# Shaping a minibinder against a Helicobacter rhodanese domain

A tyrosine stands on a helix of our target, a rhodanese domain-containing protein from Helicobacter, with the second helix of a 70-residue minibinder lying against its ring. Every structure and binding effect discussed here comes from computation, not experiment.

Target sequence: MNYSPIHPSSAEPICSANVIALLENTPDIQIIDIRESSDYAVDHIDGAKNFPMQDFASLSQEILAHPQTAYLLHCYSGYTVSVYGSYLVEMGAKNVYYFDESFYELKQALQNHHKQEQ

Starting binder: PKKYTEEERKKLRLKLMKWLFERAAKKGKRISSEDFEEFMEYFEESMDSNPDKSAEELIEEFKAKFEEFL

In silico complex, binder last:
């Protein structure tokens, strides 16, 4: 058996230009919003689950328990998810992505794609 | 020229994230994603402004400031 697992030193960054391709190629991907629950309640990505960063231990357990599931993490700016993604990769996560732009750019990219499908 | 590589910065960010959240949890304090970003912006600006200080020195100053904040 030829086994050569190479894990990146951090989660893979995703931007507005690439996010649609990711979603289309990974239809079961889980979108995780690490903003506070009050922000999530005001506005959020359709289908995204809210795991405020303070609960990162629970979120980490969830992700590491499902190594075959892909996760796309986002926050407001992309900063915190880039660092948290590195934590997850250090702990052994394989299929972790983070949105490297703002929450509003993520929403805009998804809205623009929806319009193009119509 | 920048003193720290991007890989060194990634390791420092991760080290400080672990410490910040563990320390806040011990004190019963809540740190949001946005709070973390603000603390880290301060730290990284300090790194860029103090090329003559070691990473260990900057980390200890950062931890001391965070403890005062708590």

That tyrosine is the target's Y79. Nearby, the binder's first helix covers a largely hydrophobic patch around the target's M53, V83 and Y87, while its connecting loop meets the target's polar E36 and Q54. All mutations are in the binder, and each variant is built on and compared with the best design so far.

## F21S/S32I

True or false: F21S/S32I would cost the binder some of its binding? True, the predicted loss is large. The binder's F21, in the first helix, lies against the target's M53, Q54 and F56, and its loop residue S32 touches the target's E36. The variant has no reliable modelled placement, perhaps because serine is too small and polar to cover that patch, though S32I may contribute.

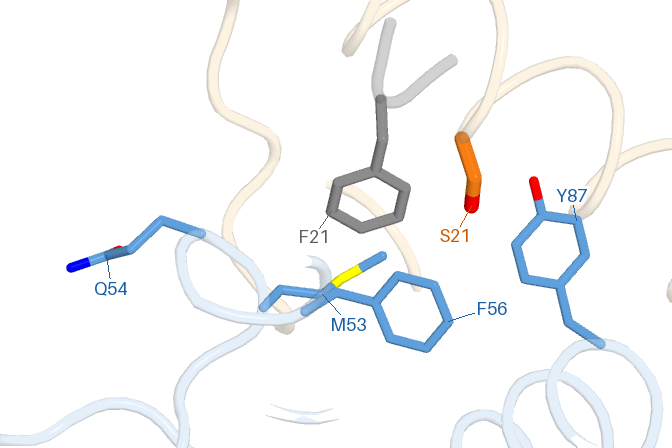
F21S beside the target's M53, Q54, F56 and Y87, with the old side chain gray, the new one orange and target residues blue. Only one of the repeated predictions is pictured each time, with dashes for its possible hydrogen bonds; the description keeps to bonds found in a majority of the models.

## I31L/M40F

How would you rate I31L/M40F? Most likely very harmful to predicted binding. Loop position 31 still hydrogen-bonds through backbone to the target's Q54. In the second helix, F40 adds the target's V83 to methionine's contact with Y79, but the binder's F36 loses Y79. The new ring may be displacing its neighbour.

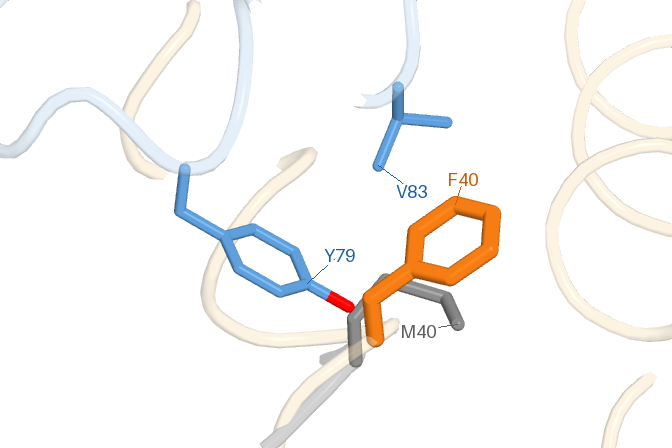
M40F with the target's Y79 and V83.

## R13Q/F21W

Does R13Q/F21W enhance binding? No, it sharply reduces predicted binding. In the first helix, Q13 keeps the target's V83 and gains a hydrogen bond to Y79. However, W21 loses the target's F56, and the binder's S33 parts from the target's I34 and T80. Bulky tryptophan may shift how the whole binder sits.

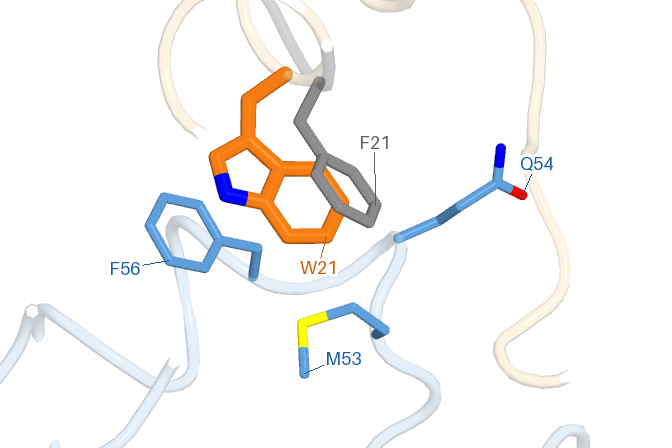
F21W with the target's M53, Q54 and F56.

## S32T/E41R

Could S32T/E41R cost the binder some of its grip? No, the predicted grip tightens. T32 touches the target's E36 as serine did, position 41 in the second helix has no lasting target contact either way, and the binder's S33 now reaches the target's M53. Threonine's branch might steady the loop, but the contacts do not single out either mutation. Both are carried forward.

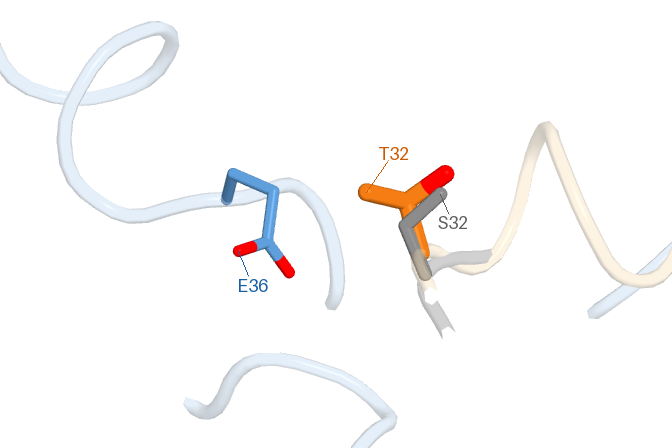
S32T with the target's E36.

## K10A/F36Q

What happens to affinity with K10A/F36Q? Predicted affinity falls steeply, and no dependable complex emerges. The binder's K10, in the first helix, only grazes the target's S10, whereas its F36, in the second, nestles against the target's Y79, T80 and V83. Trading that ring for a polar amide is the likelier cause.

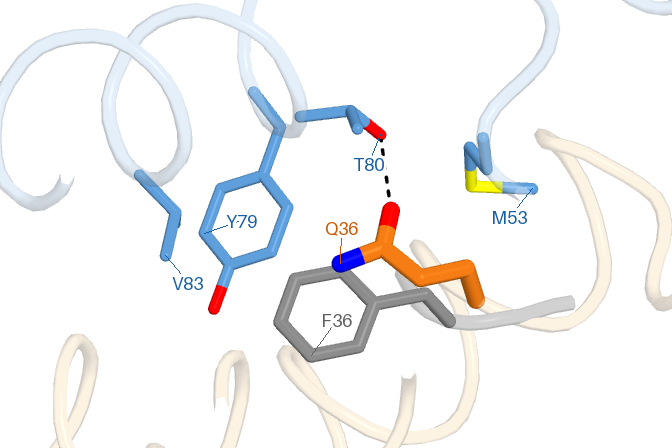
F36Q with the target's M53, Y79, T80 and V83.

## E37L/E44F

So if we introduce E37L/E44F, does binding go down? Yes, predicted binding drops a long way, leaving the binder's position uncertain. These second-helix glutamates hydrogen-bond to the target, E37 to S77 and E44 to Y79. Neither replacement side chain can do that, and their hydrophobic bulk may also fit poorly here.

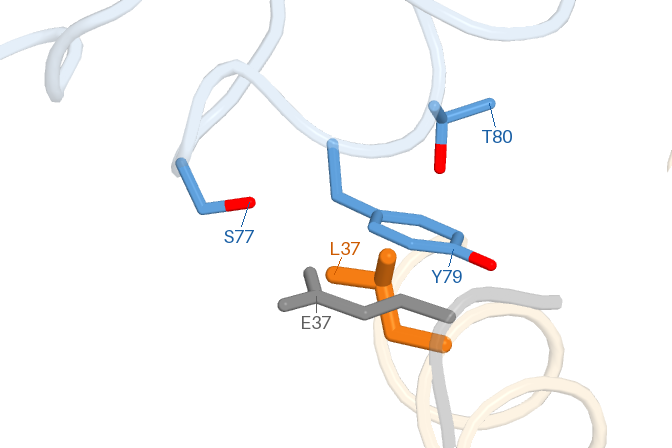
E37L laid onto the earlier design's pose, with the target's S77, Y79 and T80.

## I31L/E37S

True or false: I31L/E37S would weaken binding? True, some binding is predicted to be lost. L31 merely brushes the target's Q54, without the backbone hydrogen bond. The shorter S37 still touches the target's Y79 but no longer bonds to S77, and the binder's M17 loses the target's M53. Either mutation could be responsible.

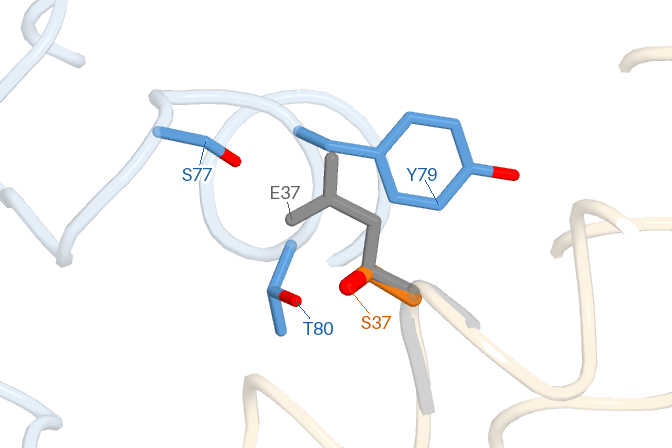
E37S with the target's S77, Y79 and T80.

## Y4F/F21M

How does Y4F/F21M rate? Beneficial to predicted binding, most likely. Position 4, in a loop, makes no sustained target contact before or after. M21 gives up the target's Q54, keeps M53 and F56, and adds Y84 and Y87, suggesting that a flexible chain fits among these rings better than another rigid ring does.

The binder's K18 also gains a salt bridge to the target's E90, its R30 a hydrogen bond to Q54, and its F36 a contact with M53, although its I31 loses the backbone bond to Q54. F21M is the likelier contributor but is not tested alone. Both mutations are carried forward.

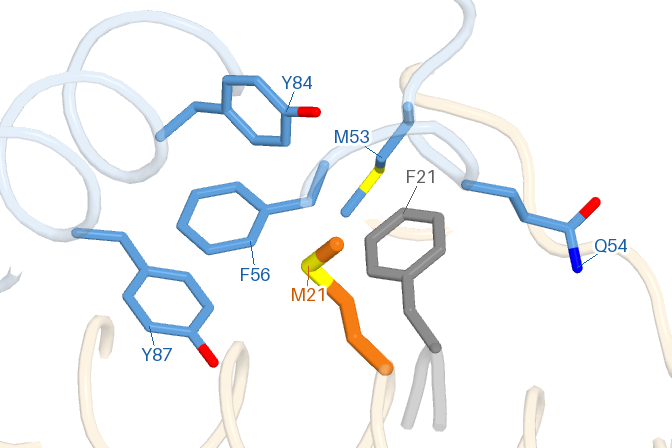
F21M with the target's M53, Q54, F56, Y84 and Y87.

## L14I/I31L

Does L14I/I31L improve binding? No, it lowers predicted binding. In the first helix, I14 keeps the target's S86 and Y87 and adds E90, while position 31 stays marginal. Yet the binder's K18 loses its salt bridge, and its M21 loses the target's Y84 and Y87. Isoleucine's branch near the backbone may nudge the helix, though I31L could share the blame.

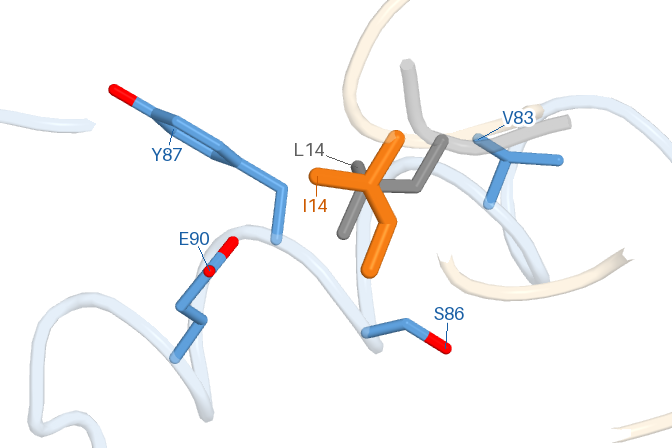
L14I with the target's V83, S86, Y87 and E90.

## K11R/K15N

Could K11R/K15N loosen the grip? No, the predicted grip stays about as before. Neither first-helix position holds onto the target, with old or new side chains. The binder's R30 loses its hydrogen bond to the target's Q54 at little apparent cost. The mutations are not kept.

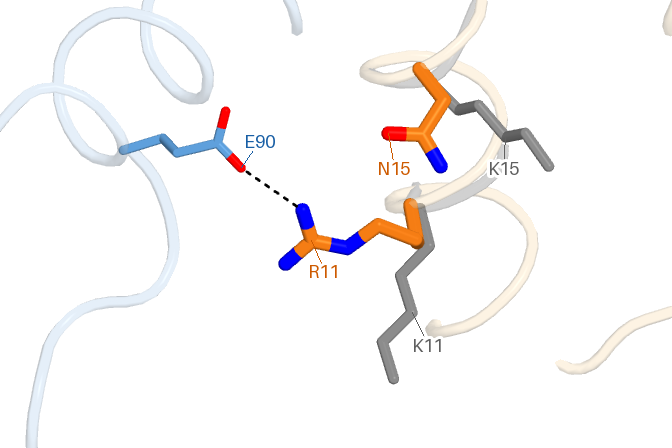
K11R/K15N with the target's E90.

## R30N/F36S

What becomes of affinity under R30N/F36S? Predicted affinity plunges, with no trustworthy binding arrangement. The binder's R30 forms a salt bridge with the target's E36, and its F36 lies among the target's M53, Y79, T80 and V83. Asparagine removes the charge, while serine probably leaves a hydrophobic gap.

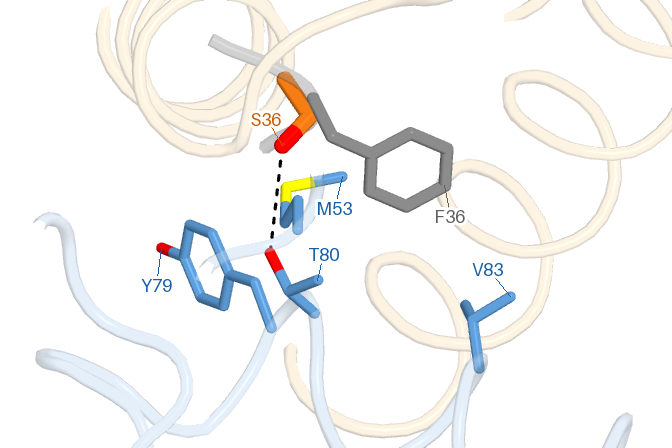
F36S with the target's M53, Y79, T80 and V83.

## M17N/S33T

If we make M17N/S33T, does binding drop? Yes, predicted binding drops heavily, and the binder cannot be placed reliably. Its M17, in the first helix, contacts the target's M53, V83, Y84 and Y87, a greasy setting for asparagine. Its S33 starts the second helix against the target's I34 and T80, where threonine's branch may be awkward too.

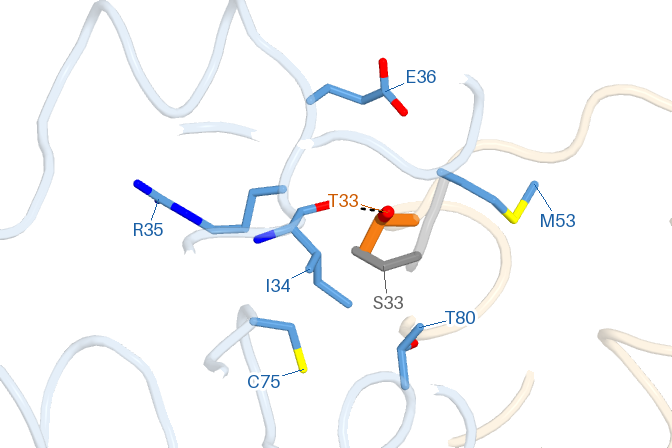
S33T with the target's I34, R35, E36, M53, C75 and T80.

## M21L/E37M

True or false: M21L/E37M would sacrifice binding? True, and the predicted sacrifice is large. L21 keeps the target's M53 and F56 but loses Y84 and Y87, perhaps for lack of methionine's reach. M37 stays against the target's Y79 without bonding to S77. The binder's L14 gains the target's E90, but its M17 loses M53.

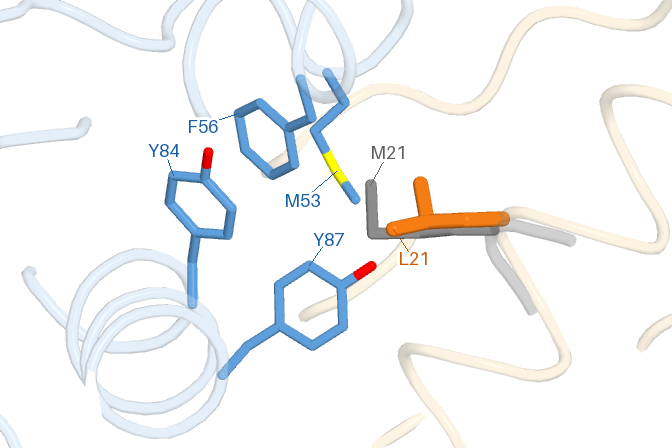
M21L with the target's M53, F56, Y84 and Y87.

## R13A/E34M

How would you rate R13A/E34M? Very harmful, the prediction says. A13 still touches the target's V83. In the second helix, M34 keeps the target's Y76 and removes a negative charge near its D39, which ought to help. These local contacts do not explain the result, but elsewhere the binder's M17, M21 and S33 lose the target's Y87, Y84 and I34, respectively.

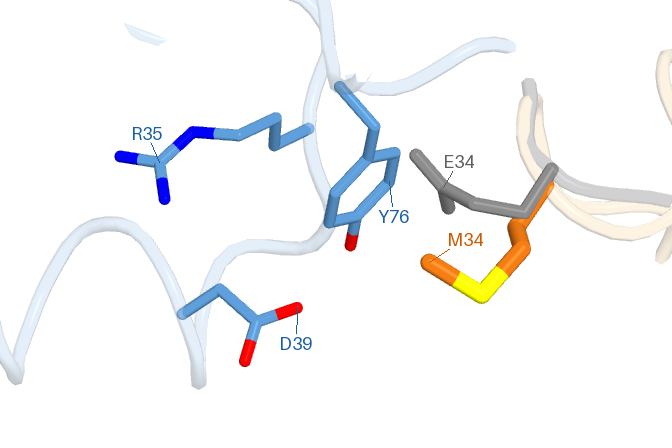
E34M with the target's R35, D39 and Y76.

## M21L/F36L

Does M21L/F36L strengthen binding? No, it greatly weakens predicted binding. L21 again misses the target's Y84 and Y87, and the binder's M17 again loses M53. L36 retains the target's M53 but leaves Y79, T80 and V83. Hydrophobicity alone seems insufficient, since leucine matches neither methionine's length nor phenylalanine's breadth.

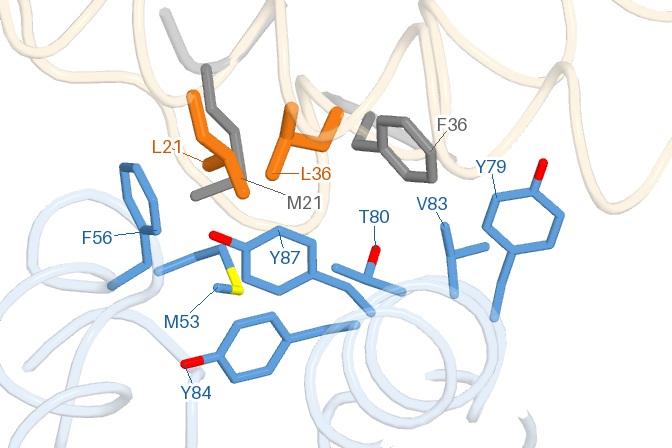
M21L/F36L with the target's M53, F56, Y79, T80, V83, Y84 and Y87.

## I31L/M40N

Might I31L/M40N cost some grip? Yes, the predicted grip loosens drastically, with no convincing bound structure. The binder's I31 only skims the target, but its M40 rests against the target's Y79, which short, polar asparagine would probably cover poorly. I31L remains a suspect too, as every variant carrying it fares worse.

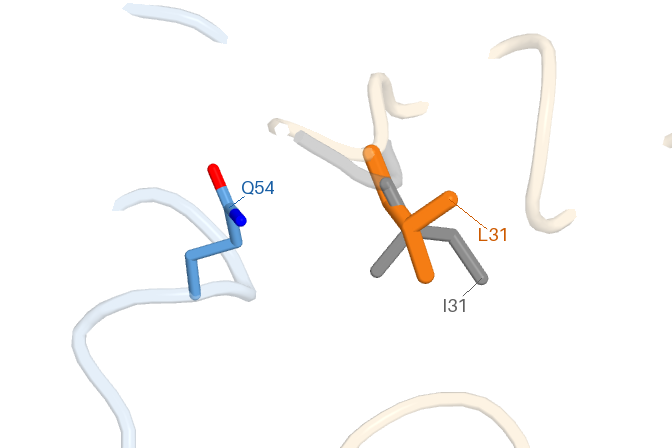
I31L laid onto the earlier design's pose, with the target's Q54.

## E37A/R41Y

What does E37A/R41Y do to affinity? Predicted affinity holds roughly steady. A37 still touches the target's Y79 but cannot bond to S77, and Y41 lacks arginine's faint contact with Y79. The S77 bond therefore looks dispensable, so its loss alone probably does not explain the earlier position 37 variants. Neither mutation is kept.

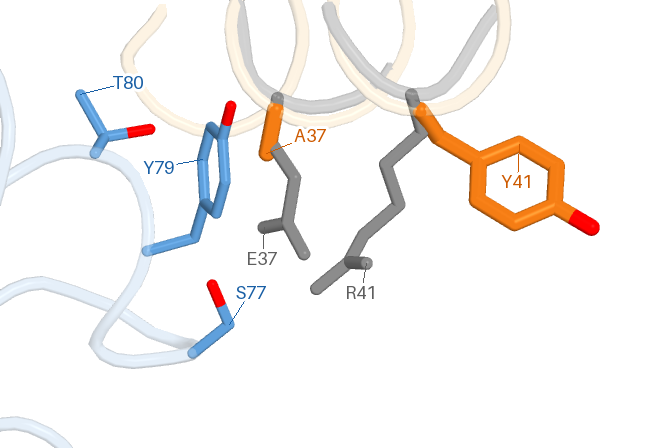
E37A/R41Y with the target's S77, Y79 and T80.

## R30V/S33D

So with R30V/S33D, does binding go down? No, predicted binding is about level. V30 still touches the target's Q54 but forfeits the hydrogen bond to it and the salt bridge to E36. D33 keeps the target's I34 and T80, adds R35 and C75, and hydrogen-bonds to the backbone of Y76. These gains may offset the losses. The best design so far stands.

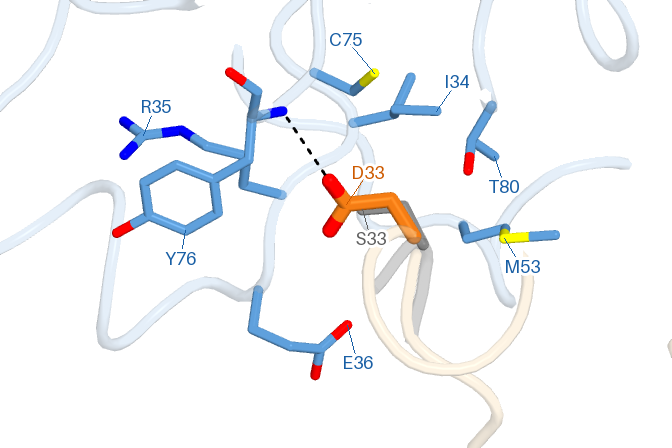
S33D with the target's I34, R35, E36, M53, C75, Y76 and T80.

## K29Y/M40E

True or false: K29Y/M40E would give up binding? True, the predicted loss is severe, and the complex is left undefined. The binder's loop residue K29 meets the target's Q54 through a backbone hydrogen bond, which tyrosine could in principle preserve. Putting a charge where M40 covers the target's Y79 seems the likelier problem.

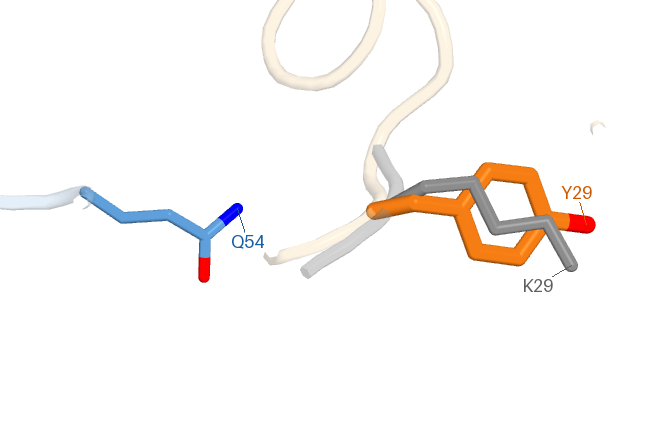
K29Y laid onto the earlier design's pose, with the target's Q54.

## What this target wants

The best design overall carries Y4F/F21M/S32T/E41R. It is predicted to bind far better than the start, with a confidently modelled interface.

Final binder: PKKFTEEERKKLRLKLMKWLMERAAKKGKRITSEDFEEFMRYFEESMDSNPDKSAEELIEEFKAKFEEFL

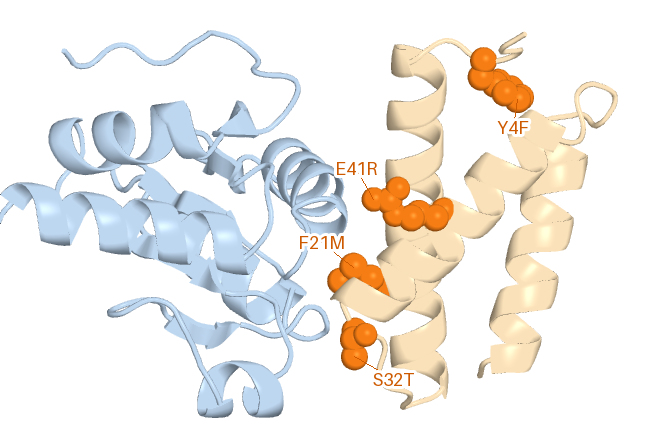
The final complex, with the target pale blue, the binder pale orange and side chains that differ from the start as orange spheres.

Because mutations come in pairs, lessons about single positions are inferences. The predictions favor flexible methionines at binder positions 17 and 21 against the target's M53, Y84 and Y87, with leucine at 14 and K18 pairing with the target's E90. On the second helix, they favor phenylalanine at 36 across the target's M53, Y79, T80 and V83, and methionine at 40 against Y79.

The polar edge appears more negotiable. The binder's T32 sits by the target's E36, and its E44 bonds to Y79. Position 33 accepts serine or, alongside R30V, aspartate, while 37 accepts glutamate or, alongside R41Y, alanine.

The predictions argue against polar side chains at binder positions 17, 21, 36 and 40, leucine at 21, 31 or 36, and extra bulk such as W21 or F40. They favor a new contact only when the surrounding hydrophobic fit survives it.